# An antibody Fv against monkeypox virus profilin

Target, profilin from monkeypox virus: MAEWHKIIEDISKNNKFEDAAIVDYKTTKNVLAAIPNRTFAKINPGEVIPLITNHNILKPLIGQKFCIVYTNSLMDENTYAMELLTGYAPVSPIVIARTHTALIFLMGKPTTSRRDVYRTCRDHATRVRATGN

Starting Fv: VH: QVQLQQSGPRLVRPSQTLSLTCAISGDSLNSRTVFWSWIRQSPSRGLEWLGRTLVNFPWLNDYAVSVKSRITVNPDTSRNQFTLQLNSVTPEDTALYYCAREIIKYLVFDIWGQGTLVTVSS VL: QSALTQPASVSGSPGQSITISCTGTSSDIGDSVLVSWYQQHPDKAPKVLLYEDDERASGVSSRFSGSKSGNTASLTISGLQAEDQADYHCSSNHFNTPGVFGGGTKLTVL

Co-folded model of the target and the binder:
Amino acid sequence: MAEWHKIIEDISKNNKFEDAAIVDYKTTKNVLAAIPNRTFAKINPGEVIPLITNHNILKPLIGQKFCIVYTNSLMDENTYAMELLTGYAPVSPIVIARTHTALIFLMGKPTTSRRDVYRTCRDHATRVRATGN
Amino acid sequence: QVQLQQSGPRLVRPSQTLSLTCAISGDSLNSRTVFWSWIRQSPSRGLEWLGRTLVNFPWLNDYAVSVKSRITVNPDTSRNQFTLQLNSVTPEDTALYYCAREIIKYLVFDIWGQGTLVTVSS
Amino acid sequence: QSALTQPASVSGSPGQSITISCTGTSSDIGDSVLVSWYQQHPDKAPKVLLYEDDERASGVSSRFSGSKSGNTASLTISGLQAEDQADYHCSSNHFNTPGVFGGGTKLTVL
């Protein structure tokens, strides 16, 4: 419905990012769009549920790989973002941003700053939220 | 208010192990938003990051290449402190040693211990 | 030696502005790597002034400001005061390349 595949296309053209996916959290909790053949394409509903229900989550599985949460404002309506690190080498920054209907997952390359991943992921979510999605 | 208090010997002989302790007050070693780091300073090399630990995630510990084969940073949650062990020291390891809190979000060393001058000589 | 290059010393008079540079390769200080600045008075531990290139740490005077252009970060101190006489260190950090420090700059207030 929303232009999920276009967001993934735009991210894929940028060499700062390693992986991305957009996942429903309101109904099916299925992947809506993703970079193919990467970790985030494998996200399942069982991994989505704890992200939105456990505000103290520390070591979520994302695409069946552990990540470490160090900042969590995902359910805050002003911030709507969670910041993580991969729990495996190479250590890479991850941001999850929440729209009204979906979660946008973005992983930077190991050399990409936290700030770049955060701004890109959150800006996409903000634009989607402005459409009512 | 967060404070880091250092302790340990000031003189170590060559080939021995340098061991320093950093005690934390006003914060918890178990904090999940920070790394706990060791940094040293010498006139010839300036400030030099040595290593860090994140409690309960030892696979995320990291060490400077220059000392990686000789260094361990160990948390002690029961005493709210962490230690530096540097094996097989030489006079090149003579320096002022600091422990520091490293904020993960900003990658900045925002709180430093008072410093311990360690001399390595016969 | 140091991967980040700072001038060994700078000087200024009270009330003036001075700038301390910090230069490296694009991998050490480019657009994707964030710079912090530390002040160190004699016989004291370093104290953070700035992080993420231009964000002031809590309690740091607005006289301290930062910028980054290309592979050079800059610390500017305006309204120079005698208490600003200290060593200043830049650092660049990334999750996989921790703590790269400059050689330090001694600021003398004349």
């Amino acid at each position: 419905m929303a232009e999920w595949h276009k967001i993934i296309e735009d991210i894929s053209k940028n060499n700062k990012f390693e992986d991305a996916a957009i996942v429903d959290y309101k109904t099916t909790k299925n992947v809506l769009a993703a970079i193919p053949n990467r970790t985030f394409a494998k996200i399942n509903p069982g991994e989505v549920i704890p992200l939105i229900t456990n505000h103290n989550i520390l070591k979520p599985l994302i695409g069946q790989k552990f990540c470490i949460v160090y900042t969590n404002s995902l359910m805050d309506e002003n911030t709507y973002a969670m910041e993580l690190l991969t729990g495996y080498a190479p250590v890479s920054p991850i941001v999850i941003a929440r729209t009204h209907t979906a979660l946008i997952f973005l992983m930077g390359k190991p050399t990409t700053s936290r700030r770049d991943v955060y701004r890109t992921c959150r800006d996409h979510a903000t634009r989607v939220r402005a459409t009512g999605n | 208010q967060v404070q880091l208090q250092q302790s340990g010997p000031r003189l170590v002989r060559p080939s021995q192990t340098l061991s320093l302790t950093c005690a934390i007050s006003g914060d918890s070693l178990n904090s999940r938003t920070v790394f706990w780091s060791w940094i040293r300073q010498s006139p010839s090399r300036g400030l030099e990051w040595l290593g860090r630990t994140l409690v309960n995630f030892p696979w995320l510990n990291d060490y400077a290449v220059s000392v990686k084969s000789r260094i361990t940073v160990n948390p002690d949650t029961s005493r709210n402190q962490f230690t530096l062990q540097l094996n097989s020291v030489t006079p090149e390891d003579t320096a002022l040693y600091y422990c520091a809190r490293e904020i993960i979000k900003y990658l900045v060393f925002d709180i430093w211990g008072q410093g311990t001058l360690v001399t390595v000589s016969s | 030696q140091s991967a980040l290059t700072q001038p060994a010393s700078v000087s200024g008079s009270p009330g003036q502005s001075i700038t301390i540079s910090c230069t490296g390769t694009s991998s050490d200080i480019g657009d994707s790597v964030l710079v912090s600045w530390y002040q160190q008075h004699p016989d004291k531990a370093p104290k953070v002034l700035l992080y993420e290139d231009d964000e002031r740490a809590s309690g740091v005077s607005s006289r301290f400001s930062g910028s980054k252009s290309g592979n050079t970060a800059s610390l500017t101190i305006s309204g120079l005061q005698a208490e600003d006489q200290a060593d200043y260190h830049c650092s660049s950090n990334h999750f996989n390349t921790p703590g790269v420090f400059g050689g330090g700059t001694k600021l003398t207030v004349l």

Numbering is sequential along each chain. The heavy chain sits against target Leu58, Ile68 and Tyr70 and reaches Glu83. The light chain covers a nonpolar patch around target Leu85 and Val91, the loop from Pro110 to Ser113, and the helical residues Arg114 and Arg115.

All structures and outcomes here are model predictions, not experimental measurements. Each step starts from, and is compared with, the best design so far, called the parent.

## The CDR-H1 side and the light-chain loops

Step 1 combines heavy-chain p.Arg32Asn and p.Leu107Asn with light-chain p.Asp31Glu. Arg32 rests on target Leu58, Leu107 has no lasting contact, and Asp31 grazes target Asp116. The modelled interface improves, and this design becomes the parent. Light-chain Glu31 forms a salt bridge with target Lys16. Heavy-chain Asn32 only brushes the surface, while its neighbor Thr33 settles against target Tyr70. No single replacement can take the credit.

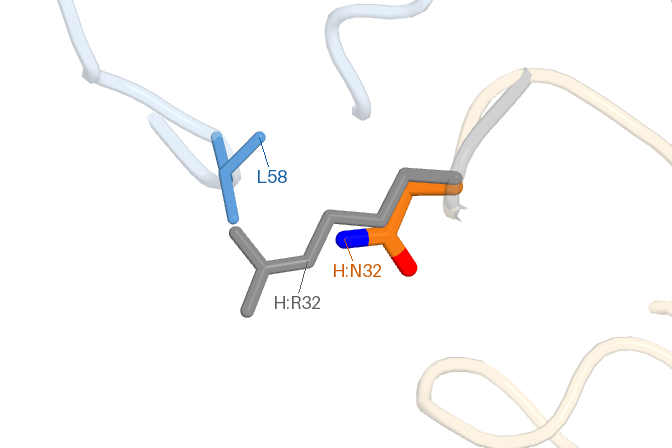
Heavy-chain p.Arg32Asn, with the old side chain in gray, the new one in orange and target Leu58 in blue. Dashes in these pictures mark polar contacts in a single prediction; the text follows the consensus of the predictions, so the two can differ.

Step 2 is light-chain p.Asn96Trp. Asn96 lies against target Val91 and hydrogen-bonds to the backbones of Val91 and Pro110. Predicted binding is far weaker. The Fv cannot be placed reliably, so its new contacts are unknown. A bulky indole probably cannot reproduce the small amide's close backbone bonds.

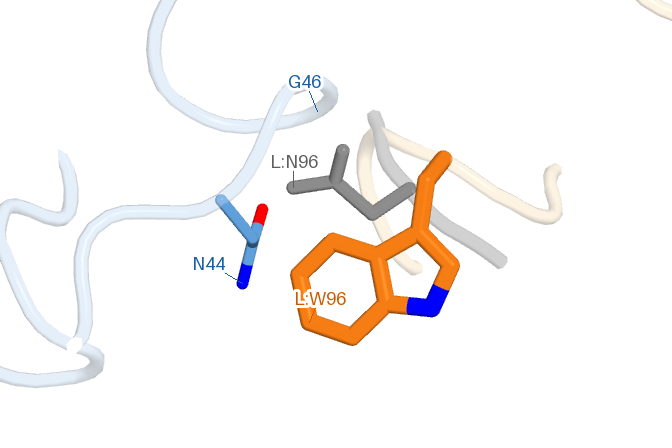
Light-chain p.Asn96Trp with target Asn44 and Gly46, the old binder superimposed on the new pose.

Step 3, light-chain p.Ser32Gly, changes a residue whose backbone hydrogen-bonds to that of target Ser113. Predicted affinity falls. The bond survives, but light-chain Leu34 loses contact with target Arg115. Glycine may leave the loop too flexible.

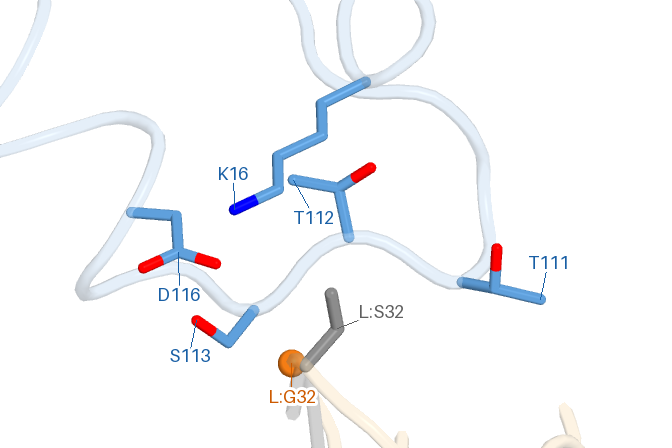
Light-chain p.Ser32Gly near target Lys16, Ser113 and Asp116.

Step 4 makes light-chain p.Glu52Gln. Glu52 has a salt bridge with target Arg114 and a backbone hydrogen bond to Arg115. The modelled interface deteriorates sharply, leaving no dependable placement. Glutamine keeps nearly the same shape, so the lost negative charge beside two arginines is the likely cause.

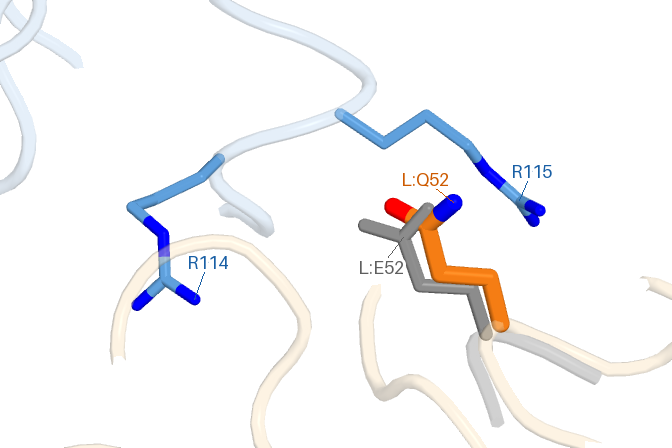
Light-chain p.Glu52Gln with target Arg114 and Arg115.

Step 5, light-chain p.Ser32His, returns to the backbone partner of target Ser113. Predicted binding is essentially unchanged, and the parent stays. Histidine keeps the bond and leans on target Lys16. The heavy chain gains contact with target Leu58 and loses some with Tyr70, with no evident net benefit.

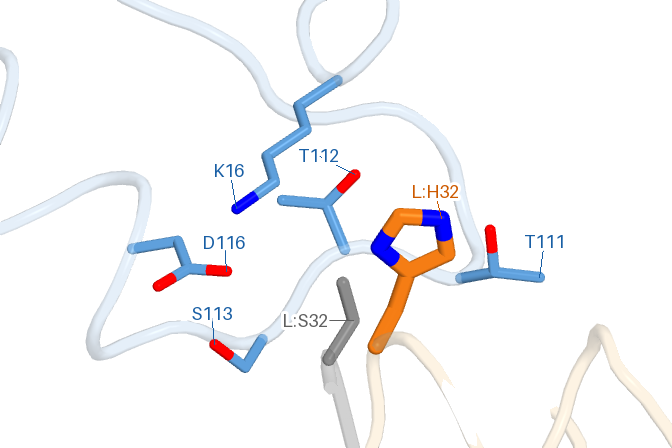
Light-chain p.Ser32His beside target Lys16 and Ser113.

## Contacts across both chains

Step 6 joins heavy-chain p.Phe57Tyr and p.Lys105His with light-chain p.Ser32Leu. Phe57 touches target Lys59 and Ile68, and Ser32 bonds to target Ser113. Lys105 pairs with target Glu83, lies along Tyr70 and Arg114, and bonds to Arg114 through its backbone. The combination is computed to be strongly unfavorable. No trustworthy complex emerges, and the three effects cannot be separated.

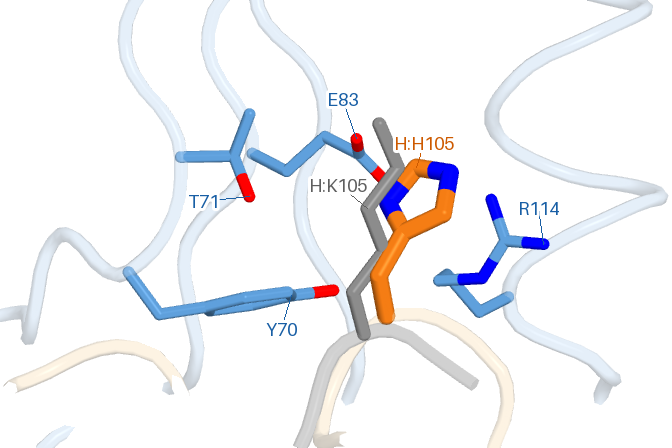
Heavy-chain p.Lys105His among target Tyr70, Glu83 and Arg114.

Step 7, light-chain p.Asn96Tyr, replaces the amide that bonds to the backbones of target Val91 and Pro110. The modelled interaction gets much weaker. Tyrosine rests on target Pro110 and Thr111 without either bond, and the links to target Glu83 and Ser113 also go. Both aromatics tried here fare poorly, suggesting that bulk cannot substitute for well-placed hydrogen bonds.

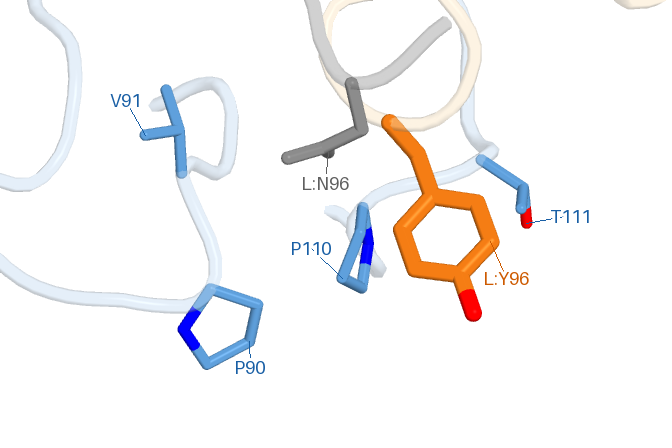
Light-chain p.Asn96Tyr with target Val91, Pro110 and Thr111.

Step 8 combines heavy-chain p.Asn32Met with light-chain p.Glu31Trp and p.Ser32Thr. The old residues respectively skim target Leu58, Val69 and Tyr70, pair with Lys16, and bond to Ser113. Predicted binding is weaker. Methionine meets target Leu58, threonine adds a bond to the Thr111 backbone, and tryptophan lies against Lys16. Losing the salt bridge may outweigh these gains, though that change is not isolated.

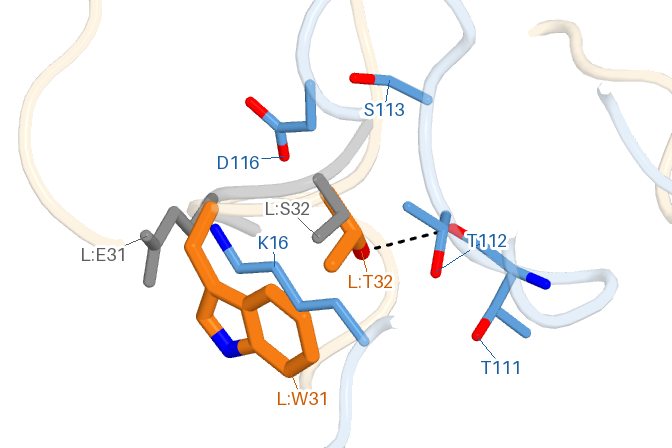
Light-chain p.Ser32Thr and p.Glu31Trp near target Lys16, Thr111 and Ser113.

Step 9, heavy-chain p.Thr33Ser, trims a residue that touches target Tyr70. Predicted affinity holds about level, and threonine stays. Serine hardly reaches the ring, so this contact seems to contribute little.

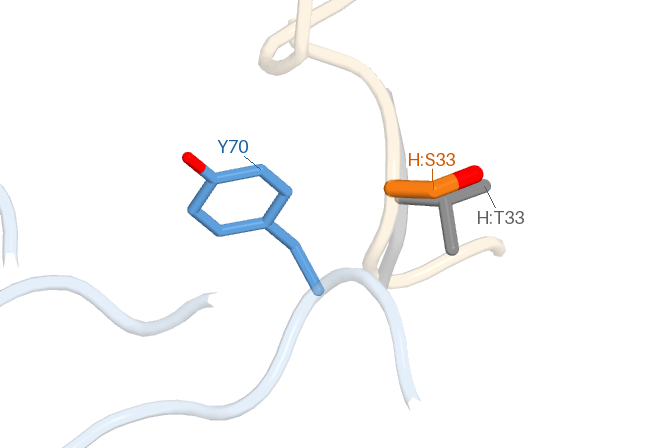
Heavy-chain p.Thr33Ser beside target Tyr70.

Step 10, light-chain p.Glu31Asp, shortens the salt-bridge partner of target Lys16 back to the starting residue. The modelled interface is about as good as before, and the parent keeps glutamate. Aspartate also makes the bridge, suggesting that the gain in step 1 owes more to one or both heavy-chain replacements.

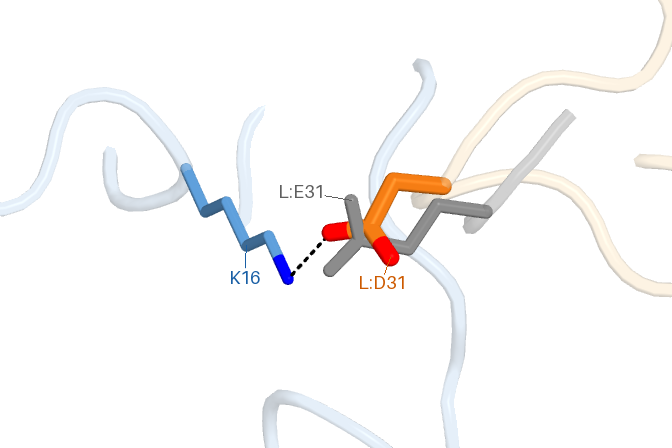
Light-chain p.Glu31Asp with target Lys16.

Step 11 brings together heavy-chain p.Lys105Glu and light-chain p.Leu34Ala and p.Phe95Arg. Lys105 engages target Tyr70, Glu83 and Arg114; Leu34 touches target Ser113 and Arg115; Phe95 covers target Leu85 and Val91. Predicted affinity falls steeply, and the Fv's position becomes uncertain. Charge reversal, lost packing and a charge on a nonpolar patch are all possible causes.

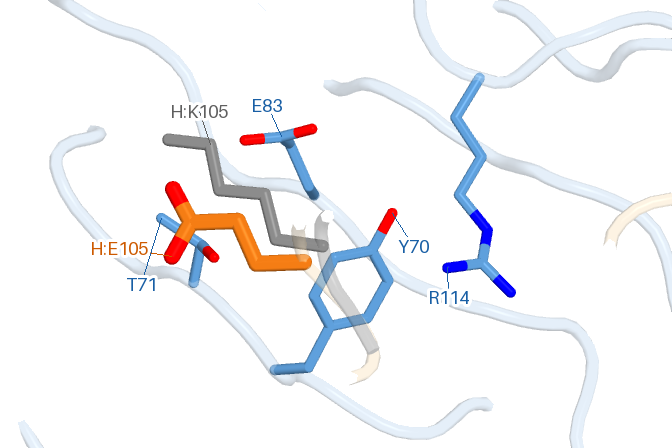
Heavy-chain p.Lys105Glu with target Tyr70, Glu83 and Arg114.

## The strand face and the Pro110 loop

Step 12 makes heavy-chain p.Leu54Phe, where leucine has no persistent target contact. The modelled interaction gets stronger, and the replacement passes into the parent. Phenylalanine reaches target Ile68, and heavy-chain Asn32 closes onto target Leu58. The larger ring probably covers nonpolar surface beyond leucine's reach.

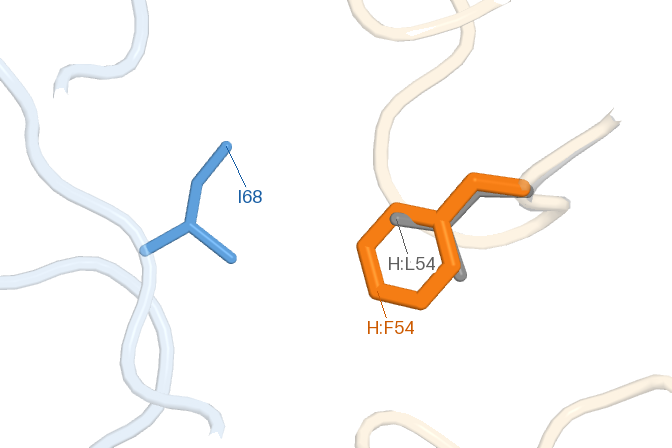
Heavy-chain p.Leu54Phe beside target Ile68.

Step 13, light-chain p.Val33Thr, changes another residue without a stable target contact. The modelled interface deteriorates. Threonine just grazes target Ser113, light-chain Lys68 comes near the like-charged target Arg115, and heavy-chain Asn32 loses its hold on target Leu58. Valine may support the loop from within, a role less suited to a polar side chain.

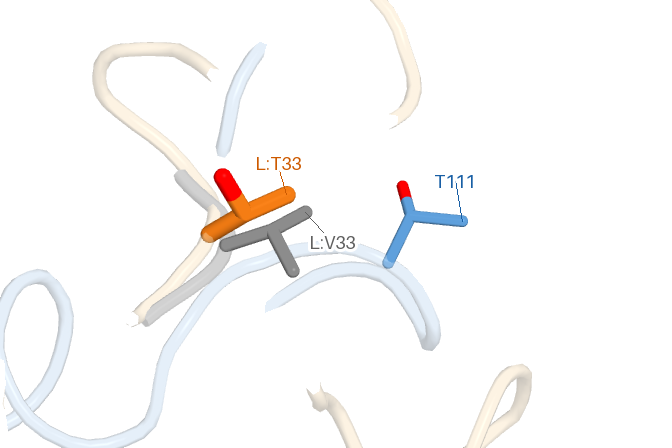
Light-chain p.Val33Thr with target Thr111.

Step 14 is light-chain p.His94Gly. His94 contacts target Thr111 and hydrogen-bonds to the backbones of Pro110 and Thr112. The replacement is computed to be roughly neutral and is not kept. Glycine retains none of these contacts, while heavy-chain Phe57 picks up target Cys67. The contacts do not explain why the loss costs so little.

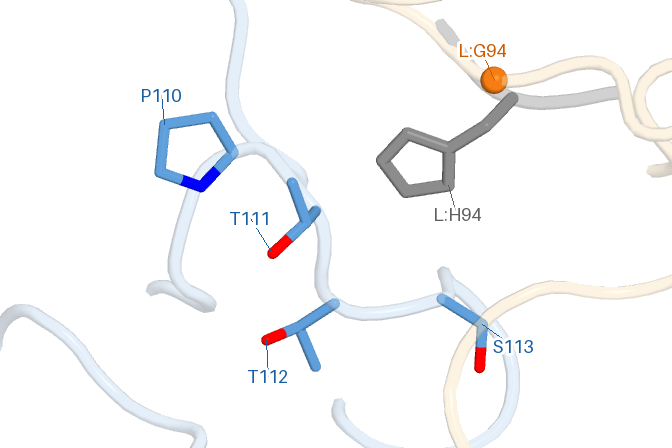
Light-chain p.His94Gly along target Pro110 to Ser113.

Step 15 combines heavy-chain p.Thr33Ile and p.Ile104Lys with light-chain p.Phe95Ala. Thr33 brushes target Tyr70, Ile104 rests on it, and Phe95 covers target Leu85 and Val91. Predicted binding is much weaker. The Fv shifts: both new heavy-chain residues touch target Tyr70, alanine meets target Thr111, and heavy-chain Phe54 moves from target Ile68 to Val91. Removing the light-chain ring may release an anchor, but the other replacements could also be responsible.

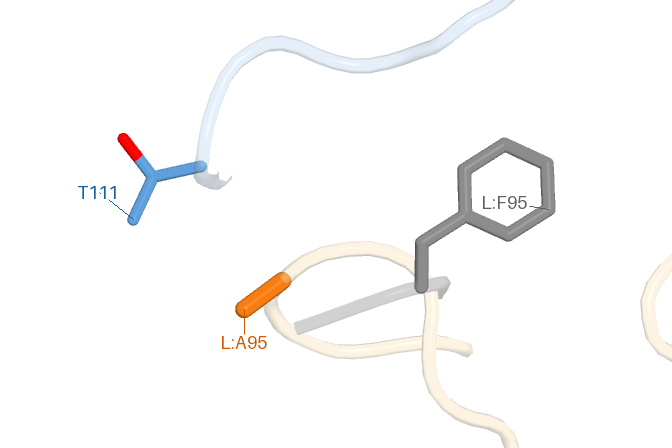
Light-chain p.Phe95Ala with target Thr111, the old binder superimposed on the new pose.

Step 16 makes light-chain p.Ser32Asn. In this parent, serine hydrogen-bonds to target Asp116 as well as Ser113. Predicted affinity probably falls. Asparagine keeps the backbone pairing and touches target Thr111 and Thr112, but loses the Asp116 bond, while heavy-chain Phe54 leaves target Ile68. Size alone is an unlikely reason, since histidine is tolerated in step 5.

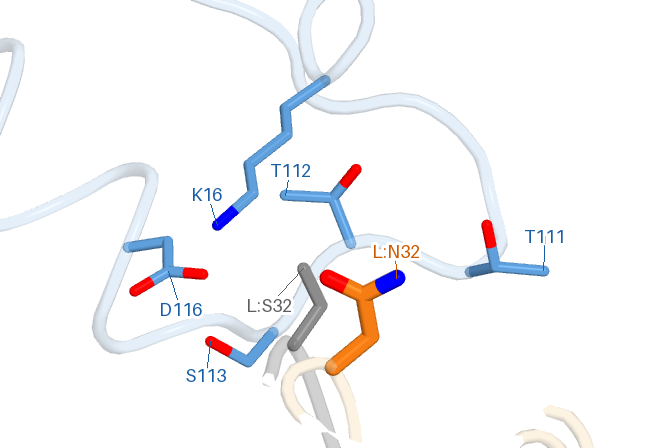
Light-chain p.Ser32Asn near target Thr111, Thr112, Ser113 and Asp116.

## CDR-H3 and CDR-H2

Step 17 makes heavy-chain p.Lys105Glu alone, replacing the lysine that pairs with target Glu83 and lies along Tyr70 and Arg114. Predicted binding is about the same, and lysine stays. Glutamate keeps the packing and backbone bond, and a new salt bridge with target Arg114 may offset repulsion from Glu83. Light-chain Asp54 also pairs with target Arg115. Although the parent differs, this points toward the light-chain replacements as the trouble in step 11.

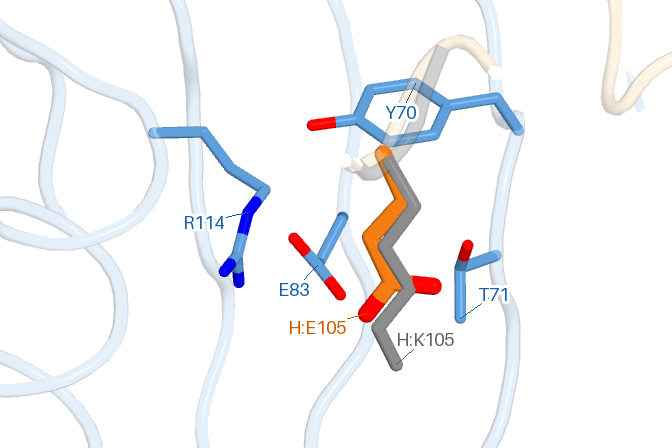
Heavy-chain p.Lys105Glu among target Tyr70, Glu83 and Arg114.

Step 18, heavy-chain p.Asn56Leu, changes a residue in glancing contact with target Leu58. Predicted affinity rises slightly, and the replacement is kept. Leucine's backbone hydrogen-bonds to target Lys59, so the benefit may come from a small adjustment of the loop rather than side-chain packing.

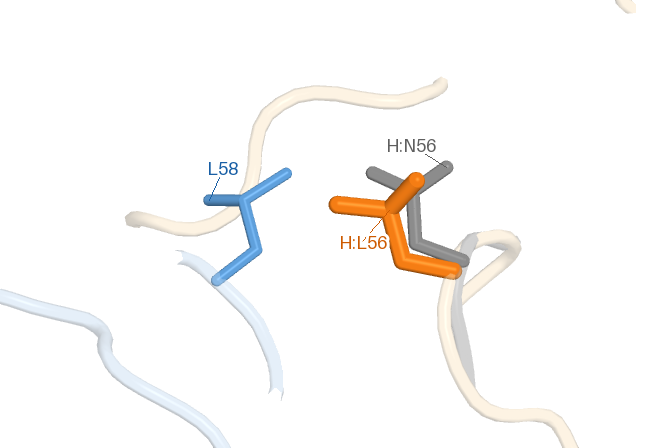
Heavy-chain p.Asn56Leu near target Leu58.

## The whole interface

The best design comes from step 18. It carries heavy-chain p.Arg32Asn, p.Leu54Phe, p.Asn56Leu and p.Leu107Asn, plus light-chain p.Asp31Glu. Its interface is modelled with confidence, and its predicted binding is far stronger than that of the starting Fv.

Final Fv: VH: QVQLQQSGPRLVRPSQTLSLTCAISGDSLNSNTVFWSWIRQSPSRGLEWLGRTFVLFPWLNDYAVSVKSRITVNPDTSRNQFTLQLNSVTPEDTALYYCAREIIKYNVFDIWGQGTLVTVSS VL: QSALTQPASVSGSPGQSITISCTGTSSDIGESVLVSWYQQHPDKAPKVLLYEDDERASGVSSRFSGSKSGNTASLTISGLQAEDQADYHCSSNHFNTPGVFGGGTKLTVL

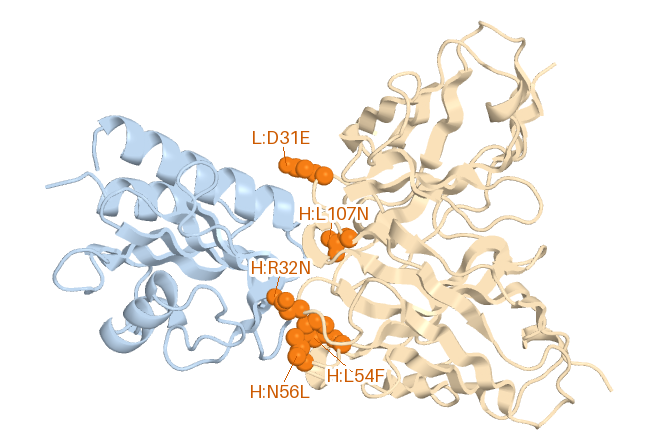
The final complex, with the target in pale blue, the binder in pale orange and side chains that differ from the start as orange spheres.

Against this profilin, the predictions most clearly favor two light-chain features: an acid at position 52 facing target Arg114 and Arg115, and a small amide at 96 bonding to the target backbone at Val91 and Pro110. They also appear to favor light-chain Phe95 over target Leu85 and Val91, though it is never changed alone. Either acid suits light-chain 31 opposite target Lys16, serine or histidine suits 32, and valine is preferred to threonine at 33.

On the heavy chain, the predictions favor an aromatic ring at 54 against target Ile68 and, slightly, leucine at 56. Position 105 accepts lysine or glutamate, each packing along target Tyr70 and Arg114 and finding an opposite charge nearby.

The changes to avoid are neutralizing light-chain Glu52, putting aromatics at light-chain 96, and introducing glycine at light-chain 32 or threonine at 33. Added contact alone is a poor guide to predicted affinity, particularly when it comes at the price of an existing hydrogen bond or salt bridge.